Designing a minibinder against an Actinomycetes DUF2218 domain-containing protein

The target was a DUF2218 domain-containing protein from Actinomycetes, or possibly one domain of it: MPQAHAEVRTERAQRYLKQLASHLGERCEITEETDSTRITLPQDRATGHCLLTPRAETLTLHAEADTADDLASVQDVIGRHLERFGERDGLTVAWSAEQPQQ

The starting binder was a helical design of 87 residues: MNLKEILDNENASFEEKYNALKELYDLLKDSEDEKELLKFFDLFDEEVIFLPEEQGWSKEAIKEKQREFEKEFPDFKRKKAEISKKD

The site was largely helical and rich in positive charge. Along the binder's third helix, Asp42, Glu46, Glu47 and Glu53 formed salt bridges with a target surface bearing Arg15, Lys18, Arg84 and Arg88, while Phe50 lay against the target's Lys18 and Gln19. At the binder's tip, Asp87 hydrogen-bonded to the target's His23 and His81 and paired with its Arg80 and Arg84.

All structures and binding effects described here, however believable, were computed and not measured. Each variant was built from, and compared with, the best design so far, called the template.

The first variant, F50V+S84R+K85R, ranked lower than the template. It shrank the side chain facing the target's Lys18 and Gln19, and put two arginines in the fifth helix, where the old residues had grazed the target's His23 and Arg27. No reliable complex emerged, so the cause remained open.

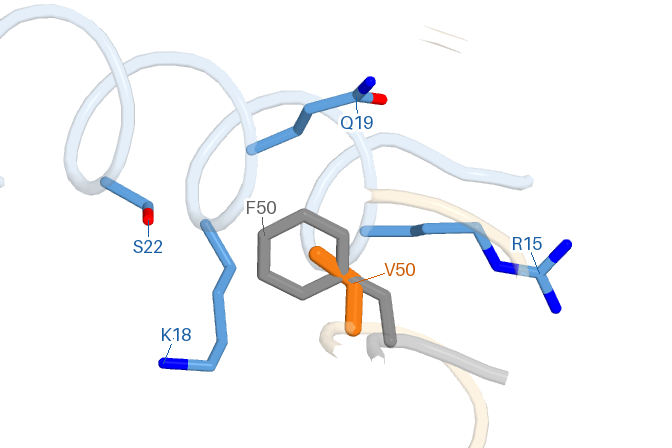
F50V beside target Arg15, Lys18 and Gln19, with the old side chain in gray, the new one in orange and target residues in blue. Throughout, dashed lines are the polar contacts of just the one model drawn; the discussion ignores those that don't recur across predictions.

F50V+E53W was expected to be a stronger binder. Val50 kept the phenylalanine's contacts and added the target's Arg15, while Trp53 exchanged a salt bridge to the target's Lys18 for packing against that lysine and Gln14. Long polar side chains have carbon-rich stems, and covering these may have outweighed the lost charge pair. Contacts with the target's Arg88 also disappeared. Both replacements entered the template, their separate contributions unresolved.

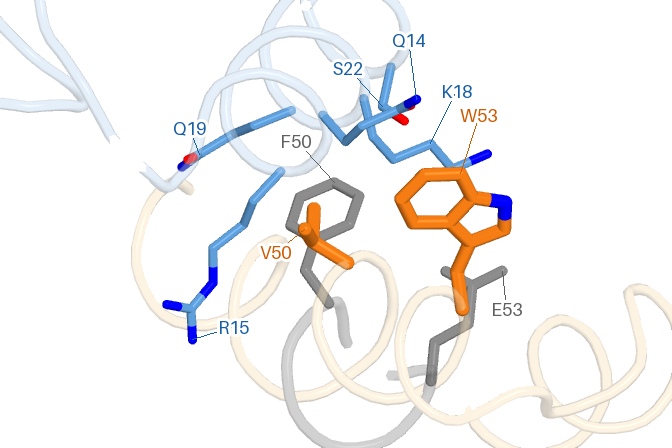
F50V+E53W with target Gln14, Arg15, Lys18 and Gln19.

L38Y+W53Q+A81Y ranked far lower and could not be placed on the target with confidence. Bulky tyrosines replaced a leucine resting on the target's Arg84 and an alanine near its Glu26, and the binder lost the ring of Trp53. Crowding, lost packing or both could have been responsible.

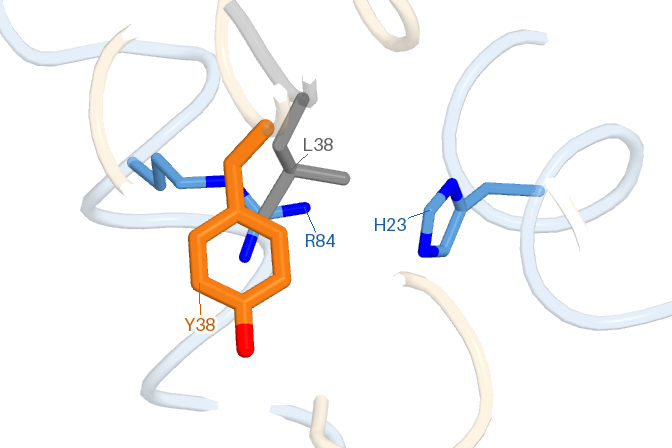
L38Y near target His23 and Arg84.

L51W, in the third helix, ranked higher and was carried forward. Leu51 had leaned on the target's Arg15, yet the tryptophan made no lasting target contact. Nearby, the binder's Glu46 traded its salt bridge with target Arg15 for a hydrogen bond to target Gln19. The contacts did not clearly explain the gain, which may have been indirect.

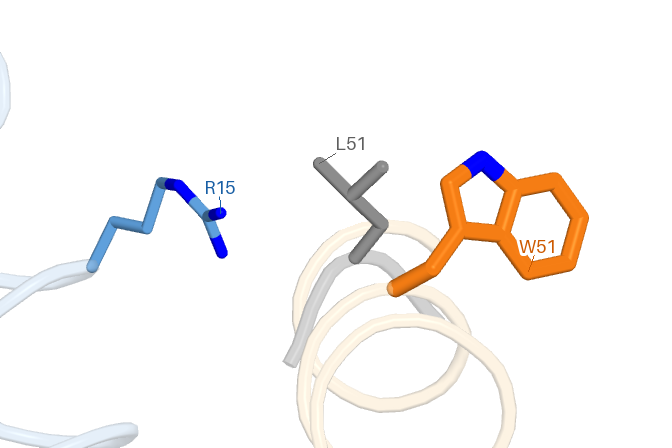
L51W beside target Arg15.

With S84I, the design was expected to be a far stronger binder. This fifth-helix serine had touched the target's Glu26 and made a backbone hydrogen bond to its Arg27. Isoleucine packed against both His23 and Glu26 of the target, its branched hydrocarbon probably covering a surface that serine was too small and polar to use. Ile84 joined the template.

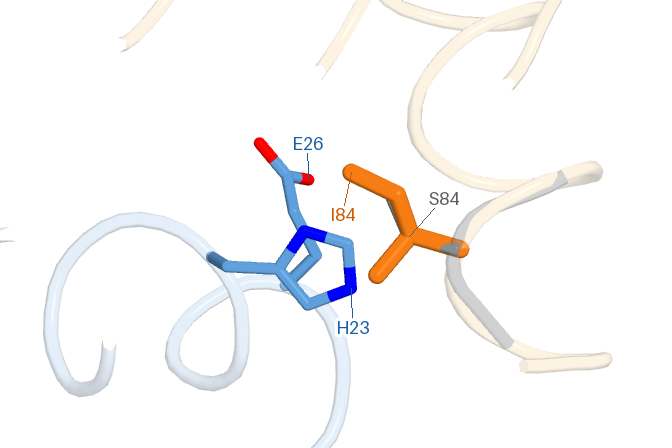
S84I with target His23 and Glu26.

W53E+D87Q ranked far lower, with no dependable binding arrangement. One replacement removed the ring that by then covered the target's Gln14, Arg15 and Lys18. The other neutralized the side chain paired with the target's Arg80 and Arg84. Either loss might have sufficed.

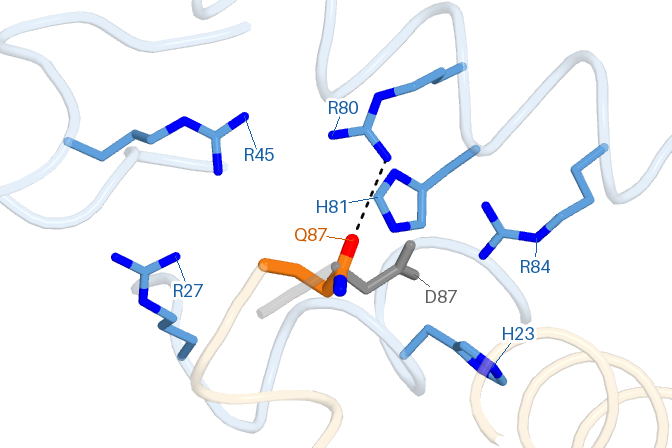
D87Q among target His23, Arg80, His81 and Arg84.

K85R alone ranked about level with the template and was not adopted. Arginine preserved the lysine's charge and its backbone hydrogen bond to the target's Arg27. It added another to the target's Arg45, without evident benefit.

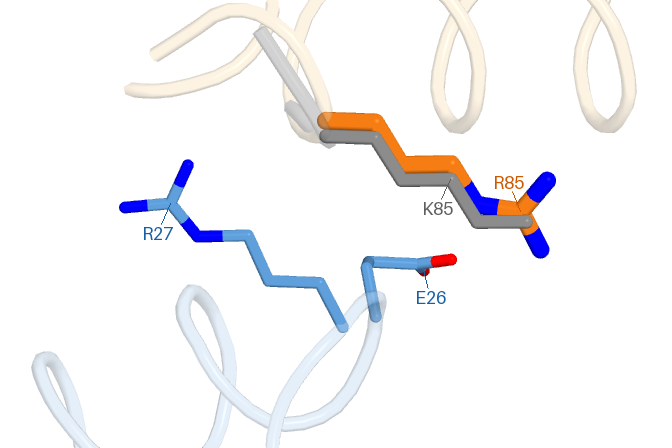
K85R beside target Glu26 and Arg27.

M1P+W51I+K85R was expected to be a much weaker binder. Binder position 1 had no stable target contact before or after, and Arg85 bonded as it had alone. Ile51 only brushed the target's Arg15, and the binder's Glu46 lost its hydrogen bond to target Gln19. Since K85R had been neutral, suspicion fell on the loss of Trp51, although the proline could not be excluded.

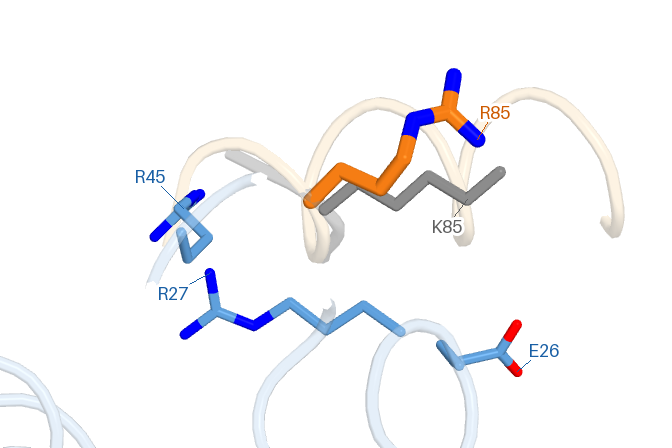
K85R with target Glu26, Arg27 and Arg45.

V50Q+W53I+K85W ranked far below the template and yielded no trustworthy complex. It made the valine facing target Arg15 and Gln19 polar, removed the neighboring aromatic ring, and introduced a large one near target Arg27. With both contacting helices altered, no single cause stood out.

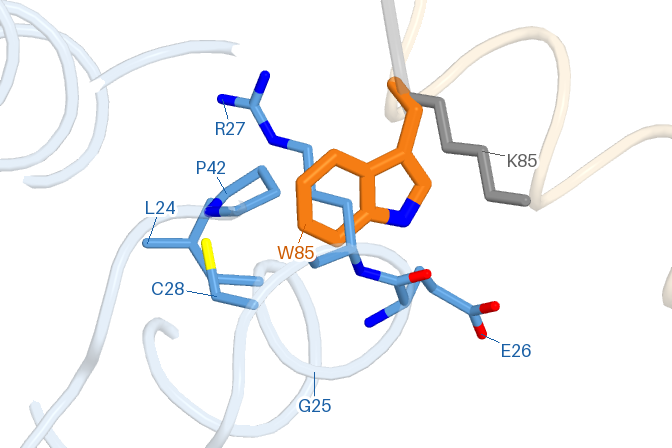
K85W near target Glu26, Arg27 and Pro42, with the variant overlaid on the template's pose.

K85W by itself also ranked far lower, again without a reliable placement. The lysine's contact with target Arg27 had been a backbone hydrogen bond, but the side chain evidently mattered. A rigid indole may not have fitted where flexible lysine and arginine did.

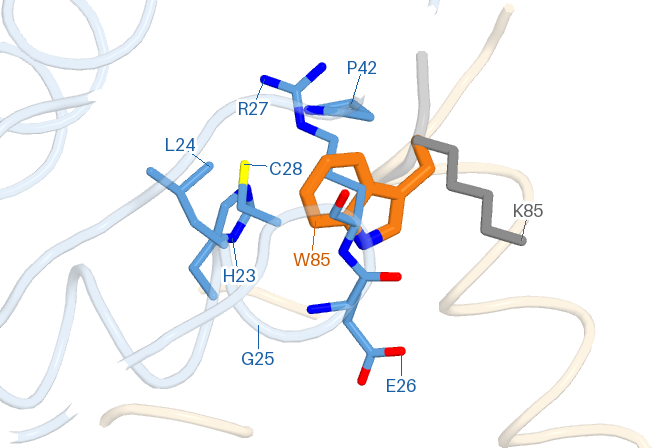
K85W, superimposed on the template's pose, near target His23, Glu26, Arg27 and Cys28.

V50F+W53E+I84S, which restored three starting residues, was expected to be a far weaker binder. Phe50 still packed against the target, Glu53 regained its salt bridge to target Lys18, and Ser84 merely skimmed target His23 and Arg27. Elsewhere, the binder's Glu46 switched from target Gln19 to a salt bridge with Arg12, and the binder's Glu54 left target Arg15. Extra charge pairs apparently could not make up for lost packing.

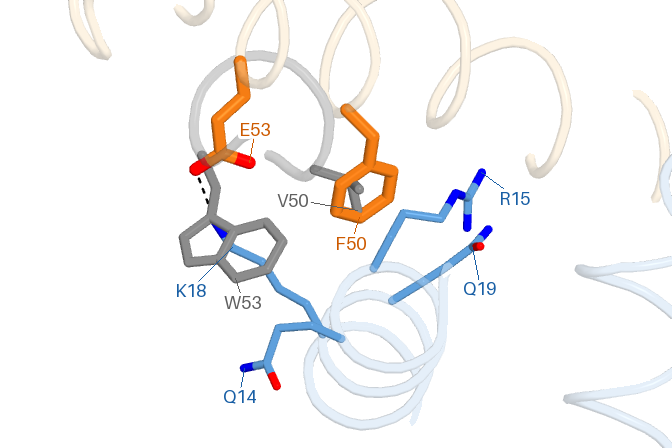
V50F+W53E facing target Gln14, Arg15, Lys18 and Gln19.

E46D+D87E ranked far lower, and its position on the target was uncertain. Both charges were conserved, but the acid reaching target Gln19 became shorter, and the one held among the target's histidines and arginines became longer. This suggested that reach mattered at one or both positions.

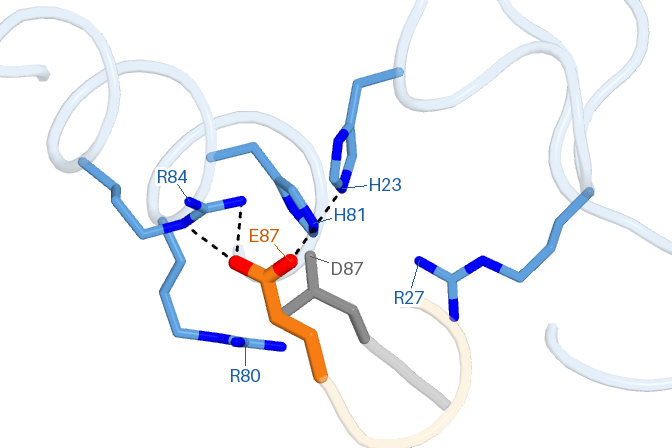
D87E among target His23, Arg80, His81 and Arg84.

A much weaker binder was also expected from V50Q+K80N, which gave no convincing complex. Val50 had rested on the target's Arg15 and Gln19, whereas Lys80 had hardly reached its Glu26. Losing the nonpolar valine was thus the likelier cause, though it was not isolated.

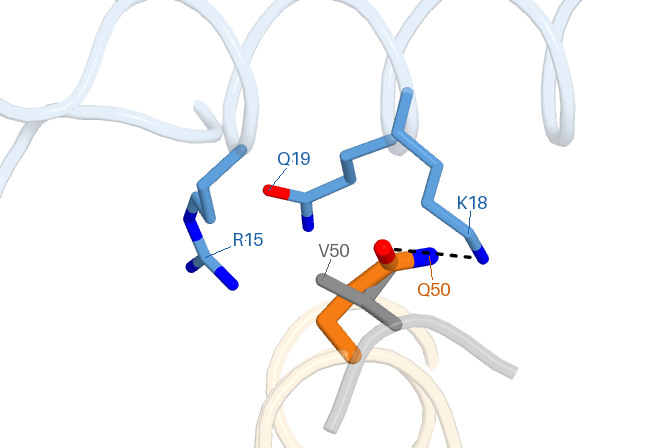
V50Q beside target Arg15, Lys18 and Gln19.

E54D+K85G ranked far lower and left no dependable contacts to inspect. Aspartate may have been too short to lie along target Arg15 as Glu54 had. Glycine, which favors helices poorly, may have loosened the binder segment bonded to target Arg27.

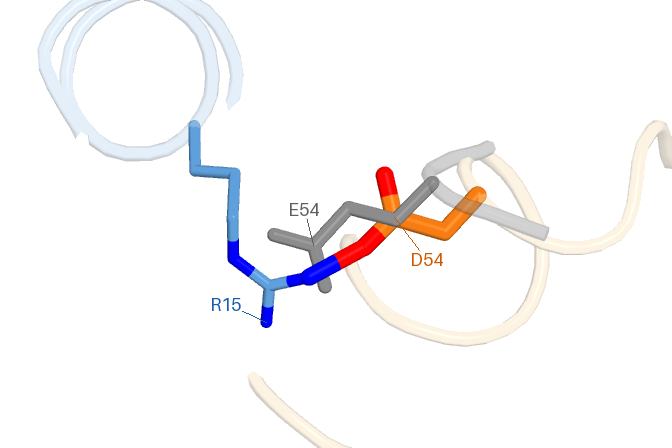
E54D next to target Arg15.

W53E alone was expected to be a far weaker binder, and it could not be positioned reliably. An acid might seem a natural partner for the target's Arg15 and Lys18, but this comparison favored tryptophan, probably because its broad ring covered their stems along with Gln14.

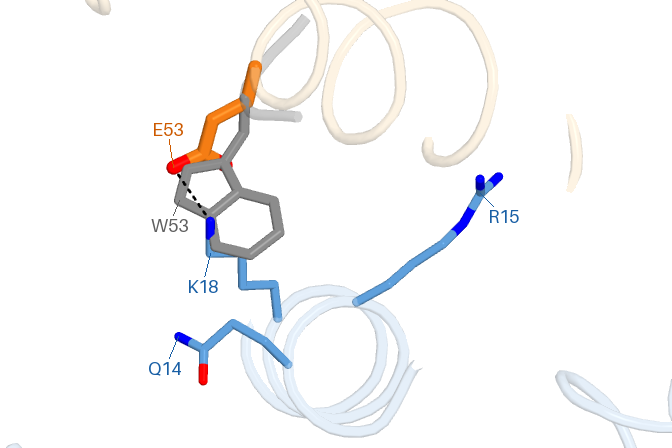
W53E with target Gln14, Arg15 and Lys18.

D87T likewise ranked far lower, with no well-defined complex. Asp87 had combined hydrogen bonds to the target's His23 and His81 with salt bridges to its Arg80 and Arg84. Threonine's uncharged, branched side chain presumably could not sustain that network.

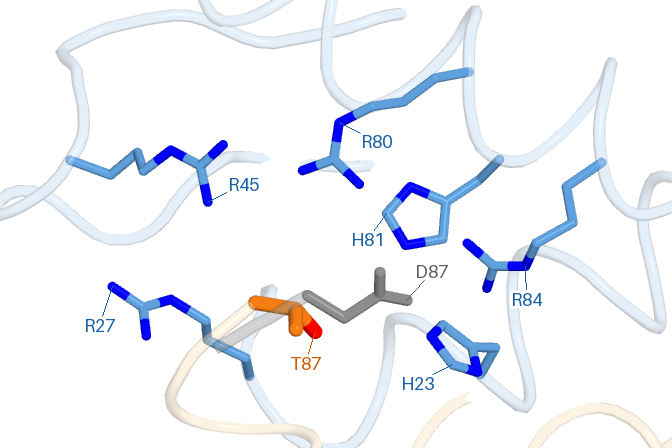
D87T amid target His23, Arg80, His81 and Arg84.

W53Y+K80R+K85W ranked far below the template and lacked a credible placement. It reduced the ring over target Lys18 and altered two lysines near target Glu26 and Arg27. Because K85W had been damaging alone, the result said little about the other two replacements.

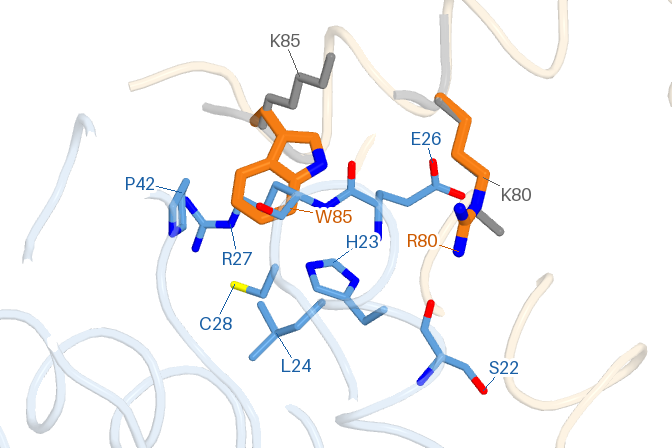
K80R+K85W near target Ser22, Glu26 and Arg27, with the variant laid over the template's pose.

W53E+I84R+K85R was expected to be a much weaker binder, and its bound arrangement was unresolved. Losing Trp53 had already been enough for such a fall. Putting a charge where Ile84 had packed on target His23 and Glu26 may have added to it.

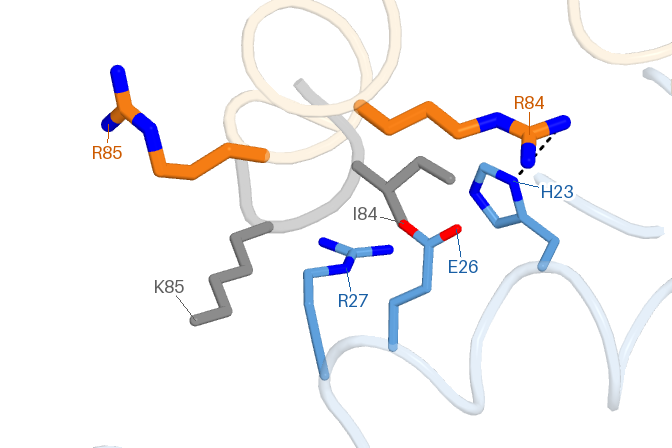
I84R+K85R beside target His23, Glu26 and Arg27.

K22L+E47A+K85R ranked higher, and all three replacements were kept. Binder positions 22 and 47, in the second and third helices, had no persistent target contact before or after. Arg85 retained the backbone hydrogen bond to target Arg27 and now also lay against target Glu26, forming a salt bridge. Since K85R alone had been neutral, the gain seemed to need at least one of its companions, perhaps through an effect on the binder's fold.

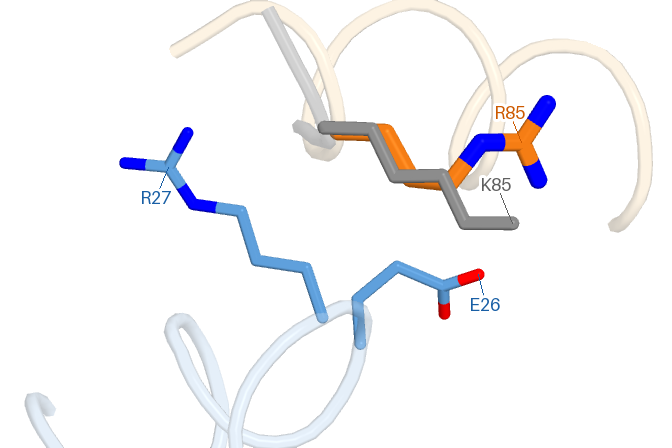
K85R with target Glu26 and Arg27.

That variant was the best overall. It carried K22L+E47A+F50V+L51W+E53W+S84I+K85R and was expected to be a far stronger binder than the starting design, with a confidently predicted interface.

Its sequence was: MNLKEILDNENASFEEKYNALLELYDLLKDSEDEKELLKFFDLFDEAVIVWPWEQGWSKEAIKEKQREFEKEFPDFKRKKAEIIRKD

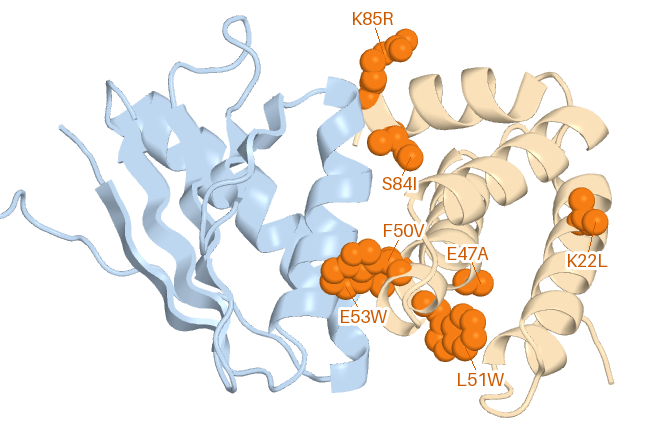
The whole final complex, with the target in pale blue, the binder in pale orange and side chains that differ from the start as orange spheres.

Taken together, the predictions favored a binder that combined nonpolar packing with well-placed acids. On the third helix, that meant tryptophan at 53 over the target's Gln14 and Lys18, accompanied by a compact valine at 50. Binder Leu38 and Asp42 held the target's Arg84, while glutamates at 46 and 54 engaged the patch around its Arg15. Tryptophan at 51 was preferred despite having no steady contact. Toward the binder's end, the predictions favored a branched hydrophobic residue at 84, lysine or arginine at 85, and aspartate at 87 for the target's cluster of histidines and arginines.

The clearest things to avoid in the binder were glutamate at 53, serine at 84, tryptophan at 85 and threonine at 87. Glutamine at 50 and acids of altered length were also suspect, though tested only in combinations. On this positively charged target, covering the stems of long side chains could be worth more to predicted binding than adding another salt bridge.